# Mutations in a nanobody against a SnoaL-like protein

An arginine on a strand of the target, a SnoaL-like domain-containing protein from Actinomycetes, was the most distinctive residue of this site: every CDR loop of the starting nanobody (VHH) reached it. Nearby lay a phenylalanine, a short loop and a pair of helical glutamates. All structures and binding effects described here were computed, and none was measured.

Target sequence: MTDLNDLAHRYAALWNEPDAETRRAAVAGLFAADAAHYTPTREFHGHAELEERVAGAYEQWVAPGTYVFRAGAGAEGHHHAVRLTWEMVRRDTGEVDSVGFDFLVLDEHGLIRSDHQFVGR

Starting nanobody: QVQLQESGGGLVQAGGSLRLSCTTSGFTSDKGFISWFRQAPGEEREFVGEIRRSTGRARYADSVKGRFTISRDNAKNTFYLQMNSLKTEDTAVYYCARNLNYDAYDPYEVDGPWGQGTQVTVSS

Predicted starting complex, target first:
Amino acid sequence: MTDLNDLAHRYAALWNEPDAETRRAAVAGLFAADAAHYTPTREFHGHAELEERVAGAYEQWVAPGTYVFRAGAGAEGHHHAVRLTWEMVRRDTGEVDSVGFDFLVLDEHGLIRSDHQFVGR
Amino acid sequence: QVQLQESGGGLVQAGGSLRLSCTTSGFTSDKGFISWFRQAPGEEREFVGEIRRSTGRARYADSVKGRFTISRDNAKNTFYLQMNSLKTEDTAVYYCARNLNYDAYDPYEVDGPWGQGTQVTVSS
Repeated sequence: MTDLNDLAHRYAALWNEPDAETRRAAVAGLFAADAAHYTPTREFHGHAELEERVAGAYEQWVAPGTYVFRAGAGAEGHHHAVRLTWEMVRRDTGEVDSVGFDFLVLDEHGLIRSDHQFVGR
Repeated sequence: QVQLQESGGGLVQAGGSLRLSCTTSGFTSDKGFISWFRQAPGEEREFVGEIRRSTGRARYADSVKGRFTISRDNAKNTFYLQMNSLKTEDTAVYYCARNLNYDAYDPYEVDGPWGQGTQVTVSS
């Protein structure tokens, strides 16, 4: 049985990781080799495209020192599906500036095979 | 230093096909995307499709999905927009552009540079 709290923590931590090698390893530890990550406007297939996605978000939101991502409450799962929530938090005030969630489907090894991400709920 | 130029536009009858080229120069990495947009008179520029330069994965606006295909020829530094089953509403000036915007929710603010555009006119 996959520990959903651990998954949620590791997922959020990935998006805050400043080191490219550590980030690459974290992607491989979370996502299946053929995983797909979907947002409303784009798709990212496989580890290389996922690494670009994660690095881009890090550079846009976290690297300037303004925000950090953290796991939200209430991760739930059944039948290999997991619903995660997360928050983008201002470092200086602690205010939540954005909230989102991901609908994940895990493979038989507990790795993310598909990930549909939504923001602003 | 980065330059893009479209070519291959013209007049074509509805149902016909046309291939546009986007010849590029000055790129120093495989980061970002080549994006295709179009603009009809009196309208805002409309996203048509894009190709991720690192992997060659393309995506398309719903209005052209299944009819248009983006491809590339790395030896010629050229990207292609193959347009099939053309409709009169596809009439527009078509532009290609470099897009370094990796935003996964609003990728439509394009860095440029842009090409000068090529006219496609689809007659009934």

Residues are numbered sequentially along each chain, without an antibody numbering scheme. The arginine was target Arg42, the phenylalanine Phe44, and the glutamates Glu49 and Glu52. Each design placed a mutation in the parent, meaning the best nanobody up to that point, and was compared with it.

## Asparagine 101 to tryptophan

Mutating asparagine 101 to tryptophan in CDR3 was predicted to be severely damaging. Asn101 had made a backbone hydrogen bond to target Arg42, and the mutant could not be placed reliably. The bulky indole may have crowded the loop out of position.

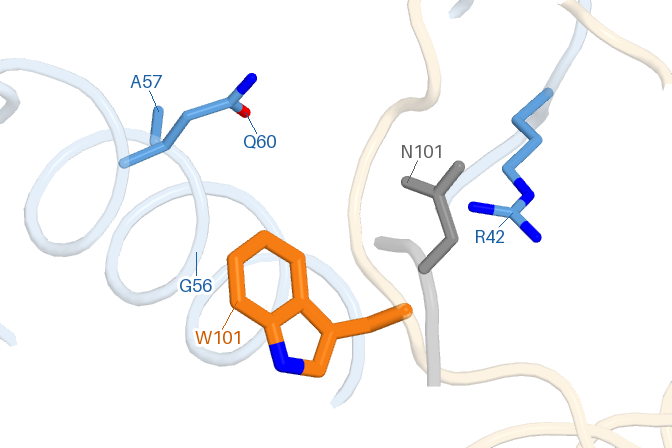
Asparagine 101 (gray) to tryptophan (orange), overlaid on the parent's pose, with target Arg42, Gly56, Ala57 and Gln60 in blue. Dashes in these pictures mark polar contacts in a single prediction; the text counts only contacts that most of the models share.

## Asparagine 101 to glutamate

Changing asparagine 101 to glutamate also made the nanobody far less likely to bind, by the model. No dependable structure showed whether the bond to target Arg42 survived. A negative charge near target Glu52 may have been unwelcome, and both replacements were longer than asparagine.

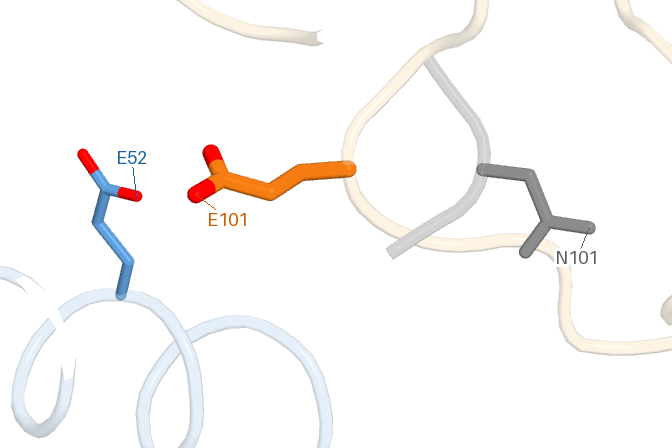
Asparagine 101 to glutamate, overlaid on the parent's pose, with target Glu52.

## Threonine 55 to asparagine

With threonine 55 mutated to asparagine in CDR2, the design was predicted to bind worse. Thr55 had rested against target Glu49 and hydrogen-bonded to it, whereas the mutant's placement was uncertain. Asparagine can also donate a hydrogen bond, but perhaps not with the geometry of threonine's hydroxyl.

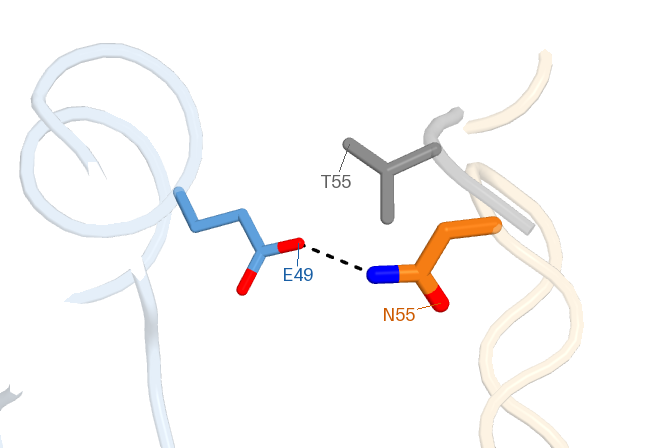
Threonine 55 to asparagine, beside target Glu49.

## Serine 54 to lysine

The CDR2 mutation of serine 54 to lysine was predicted to be tolerated, with essentially no change, and the parent was retained. Serine's hydrogen bond to target Glu52 gave way to a glancing contact. Despite its complementary charge, lysine formed no salt bridge there.

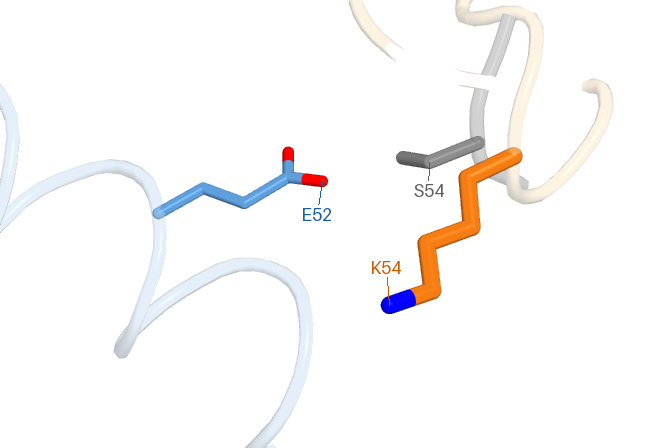
Serine 54 to lysine, beside target Glu52.

## Arginine 52 to lysine

The modelled interface deteriorated sharply on changing arginine 52 to lysine in CDR2. Arg52 had formed salt bridges with target Glu49 and Glu52, hydrogen-bonded to the Glu43 backbone and lain against Phe44 and Glu49. The mutant had no convincing binding mode, suggesting that charge alone could not stand in for arginine's shape and reach.

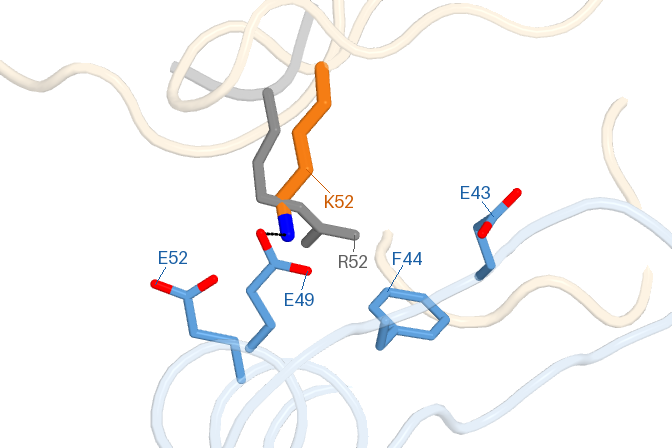
Arginine 52 to lysine, among target Glu43, Phe44, Glu49 and Glu52.

## Alanine 104 to threonine

Much worse binding was predicted for alanine 104 to threonine in CDR3. Ala104 had nestled against target Thr39, Phe44 and Arg53, its backbone hydrogen-bonding to Thr39 and Thr41. The mutant's position was unresolved, but so close an approach probably left little room for a branched side chain.

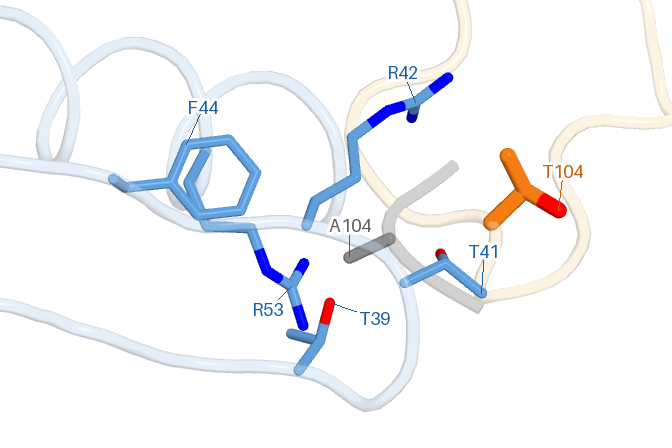
Alanine 104 to threonine, with target Thr39, Thr41, Arg42, Phe44 and Arg53.

## Alanine 104 to tyrosine

Mutating alanine 104 to tyrosine was likewise predicted to be highly damaging, and gave no trustworthy complex. An aromatic ring in place of a methyl group may have held the backbone too far from target Thr39 and Thr41 to bond.

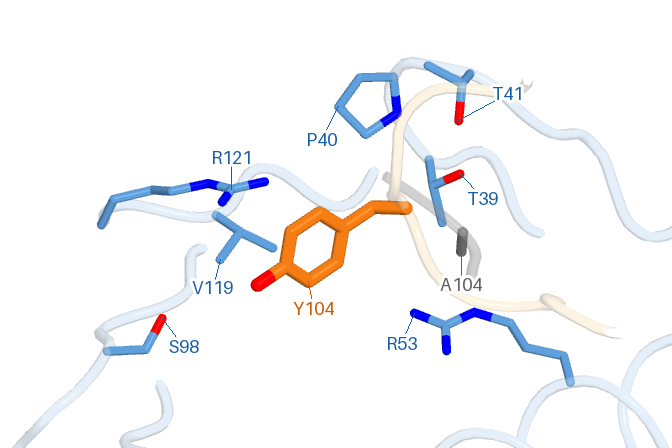
Alanine 104 to tyrosine, with target residues including Thr39, Thr41, Arg53 and Val119.

## Alanine 104 to serine

The design changing alanine 104 to serine was much less likely to bind, by the model, and its pose was doubtful. Serine is scarcely larger than alanine, so bulk seems an incomplete explanation. All three replacements carried a hydroxyl, which may be costly to bury near target Phe44.

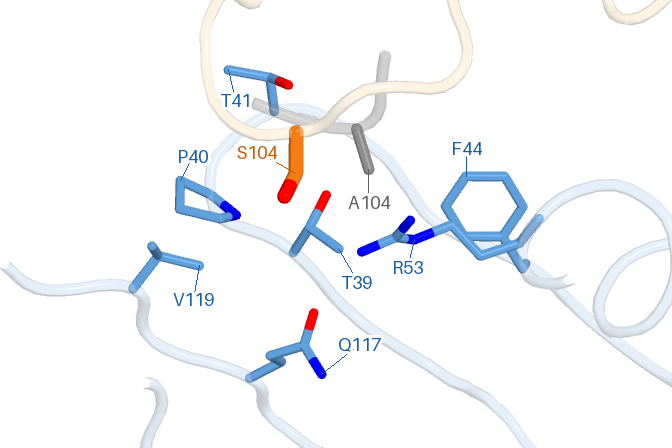
Alanine 104 to serine, with target residues including Thr39, Thr41, Phe44 and Arg53.

## Serine 54 to glycine

Predicted binding worsened on mutating serine 54 to glycine. The hydroxyl that bonded to target Glu52 was gone, and no reliable pose emerged. Because lysine had given up the same bond without penalty, glycine's extra backbone flexibility is the likelier cause.

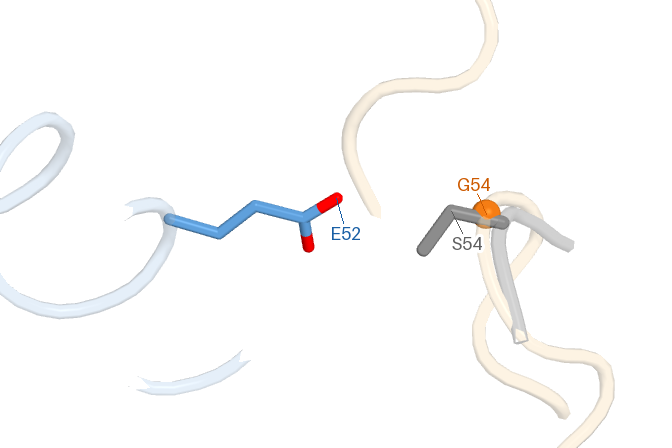
Serine 54 to glycine, beside target Glu52.

## Arginine 57 to threonine

Changing arginine 57 to threonine in CDR2 was predicted to be very damaging. Arg57 had leaned on target His45 and Glu49 and formed a salt bridge with the latter. The mutant's contacts could not be established, but a short, neutral side chain would presumably supply neither the reach nor the charge.

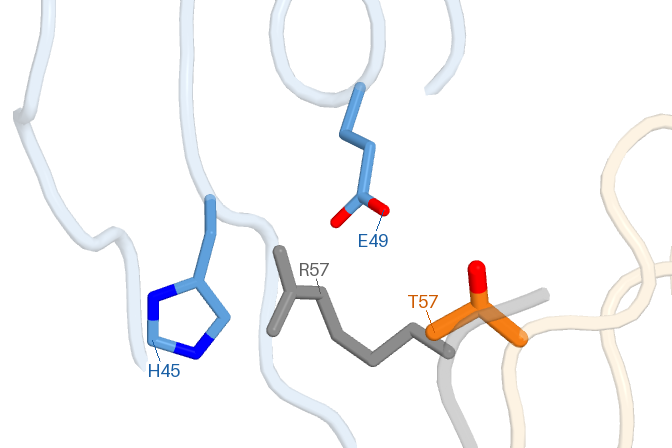
Arginine 57 to threonine, with target His45 and Glu49.

## Asparagine 99 to threonine

The CDR3 mutation of asparagine 99 to threonine gave a design predicted to bind far worse. Asn99 had only grazed target Arg42, and the mutant lacked a credible pose, so the contacts do not explain the loss. An effect on loop shape is possible.

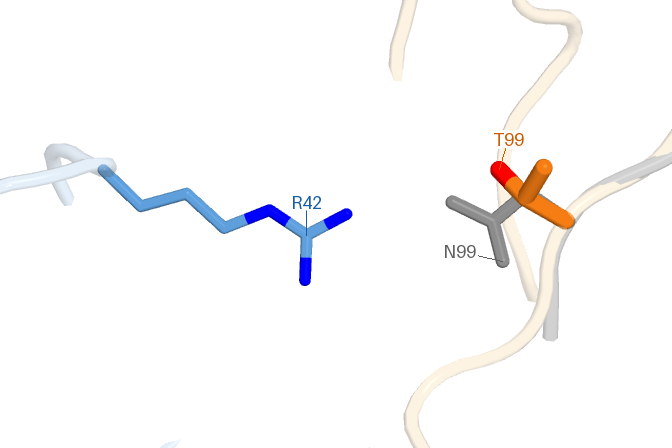
Asparagine 99 to threonine, overlaid on the parent's pose, with target Arg42.

## Glutamate 50 to aspartate

On mutating glutamate 50 to aspartate in CDR2, the modelled interface deteriorated greatly. Glu50 had held target Arg42 in a salt bridge, and the mutant could not be positioned with confidence. Aspartate keeps the charge but is a methylene shorter, so it may have fallen out of reach.

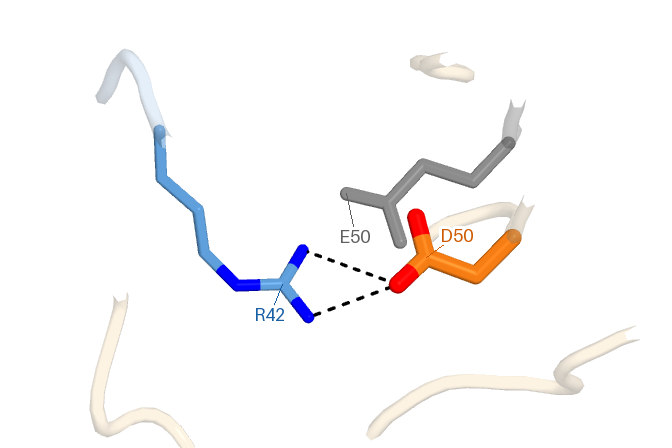
Glutamate 50 to aspartate, beside target Arg42.

## Tyrosine 105 to aspartate

Changing tyrosine 105 to aspartate in CDR3 was predicted to be advantageous, and this design replaced the starting nanobody as the parent. Tyr105 had covered target Thr39, Pro40 and Val119 and hydrogen-bonded to Gln117, while aspartate merely brushed Pro40, Thr41 and Val119.

Contacts shifted along the loop. Binder Tyr102 gained a backbone hydrogen bond to target Arg53 and packing against Gly56. Binder Asp103 lost its hydrogen bonds to target Arg42 and Gln60, and binder Ala104 lost its packing against target Phe44. These exchanges do not clearly explain the gain, though removing the ring may have let CDR3 settle more comfortably.

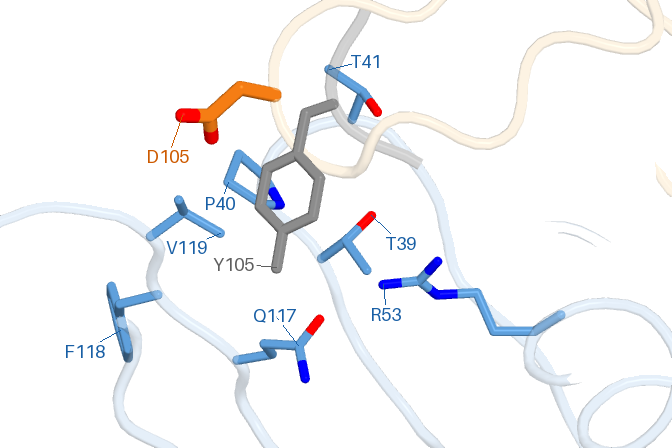
Tyrosine 105 to aspartate, with target residues including Thr39, Pro40, Thr41, Gln117 and Val119.

## Phenylalanine 33 to isoleucine

In the new parent, mutating phenylalanine 33 to isoleucine in CDR1 made binding far less likely, by the model. Phe33 had lain against target Arg42, and the mutant's arrangement was uncertain. An aromatic face can attract arginine's flat, charged group, an interaction that isoleucine probably could not replace.

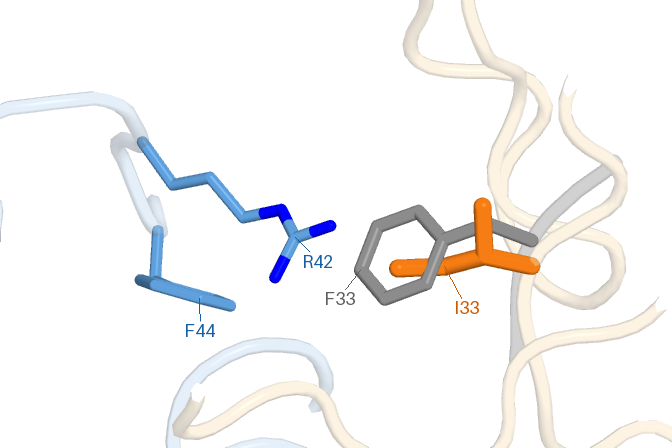
Phenylalanine 33 to isoleucine, with target Arg42 and Phe44.

## Aspartate 103 to arginine

The design changing aspartate 103 to arginine in CDR3 was predicted to bind much worse. In this parent Asp103 sat against target Trp61, but no firm pose was found for its replacement. The longer side chain may have crowded that spot, or its reversed charge may have been repelled by target Arg53.

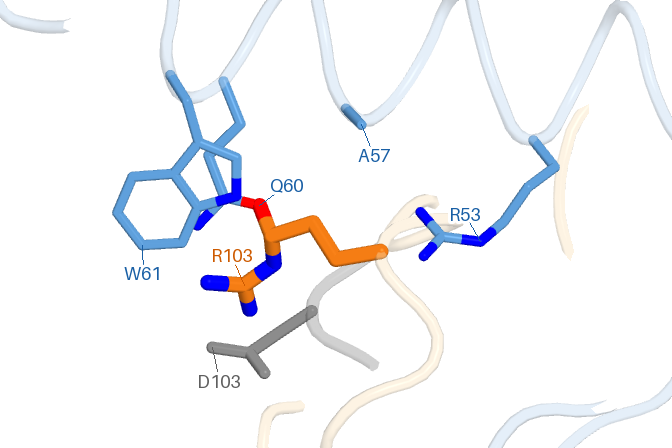
Aspartate 103 to arginine, with target Arg53, Ala57, Gln60 and Trp61.

## Threonine 55 to alanine

Mutating threonine 55 to alanine was predicted to be strongly damaging. It removed the hydroxyl that bonded to target Glu49 and left the complex poorly defined. Together with the earlier asparagine result, this suggests that the position needs both a hydrogen-bond donor and threonine's compact shape.

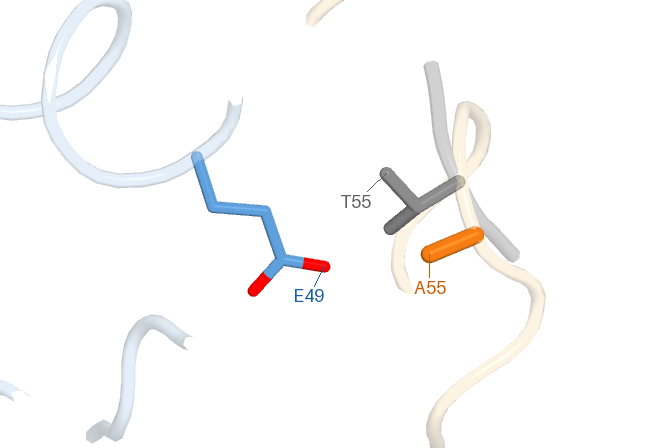
Threonine 55 to alanine, beside target Glu49.

## Arginine 52 to methionine

The modelled interface improved greatly on changing arginine 52 to methionine, and this design, still carrying Asp105, became the parent. In the preceding parent, Arg52 had bonded to the target's Glu43 backbone, packed against Phe44 and Glu49, and formed a salt bridge with Glu49. Methionine gave up the polar bonds and fitted against Phe44, Glu49 and Glu52, while binder Lys31 gained contact with target Glu52.

Despite its acidic surroundings, this spot may chiefly reward nonpolar packing. Methionine can mould itself to a phenyl ring and to the carbon stems of glutamates without the cost of stripping water from a charged group of its own.

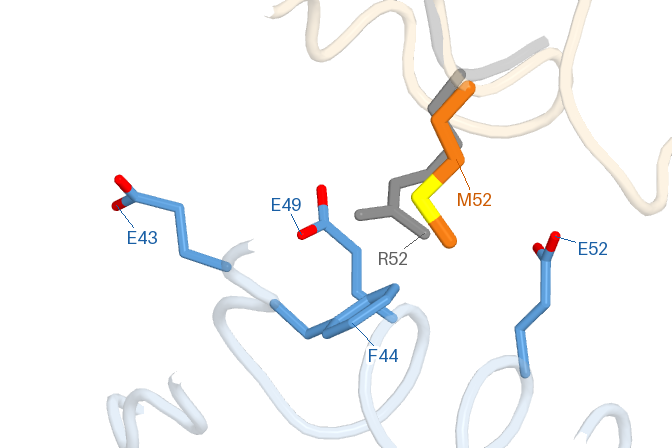
Arginine 52 to methionine, among target Glu43, Phe44, Glu49 and Glu52.

## Methionine 52 to lysine

Far worse binding was predicted for methionine 52 to lysine, so methionine stayed. Lysine still lay against target Phe44 and Glu49, and it formed salt bridges with Glu49 and Glu52. Binder Tyr102 gained packing against target Phe44, and binder Asp103 gained hydrogen bonds to target Arg42 and Trp61.

CDR1, however, lost the Lys31 packing and Gly32 backbone bond to target Glu52, along with the contact between Phe33 and target Phe44. The salt bridges apparently did not repay these losses and the cost of enclosing a charge. Arginine may have fallen between lysine and methionine because its broad, flat tip spreads charge and packs better than lysine's.

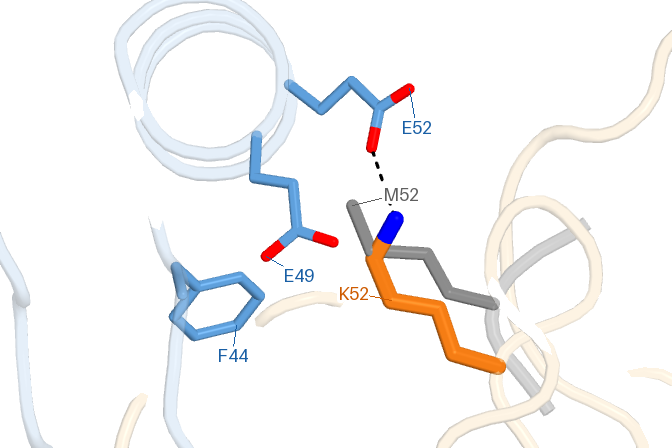
Methionine 52 to lysine, with target Phe44, Glu49 and Glu52.

## Arginine 52 to methionine with tyrosine 105 to aspartate

The best design combined these two mutations and was predicted to bind far better than the starting nanobody.

Final nanobody: QVQLQESGGGLVQAGGSLRLSCTTSGFTSDKGFISWFRQAPGEEREFVGEIMRSTGRARYADSVKGRFTISRDNAKNTFYLQMNSLKTEDTAVYYCARNLNYDADDPYEVDGPWGQGTQVTVSS

Its interface was modelled with confidence. Here binder Asp105 formed a salt bridge with target Arg121, which had not been evident when that mutation was introduced.

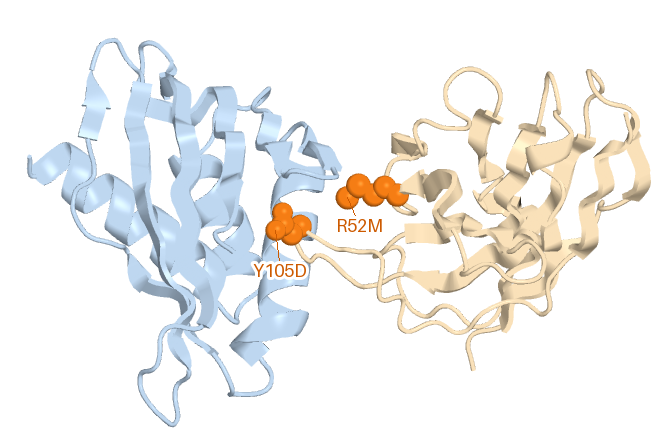
The whole final complex, with the target pale blue, the nanobody pale orange, and its Met52 and Asp105 side chains as orange spheres.

## What this target wants from a binder

Around target Arg42, the predictions favored an aromatic ring at binder position 33 and a full-length glutamate at 50. Against target Phe44 and the neighboring glutamates, they favored flexible, nonpolar methionine at 52, with binder Thr55 and Arg57 supplying the hydrogen bond and salt bridge to target Glu49. Binder position 54 accepted serine or lysine.

In CDR3, they favored asparagine at 99 and 101, aspartate at 103 and 105, and alanine at 104, where the backbone closely approached target Thr41. The changes to avoid, by the model, were lysine at 52, glycine at 54, alanine or asparagine at 55, shorter side chains at 50 or 57, longer ones at 101 or 103, and added bulk or a hydroxyl at 104.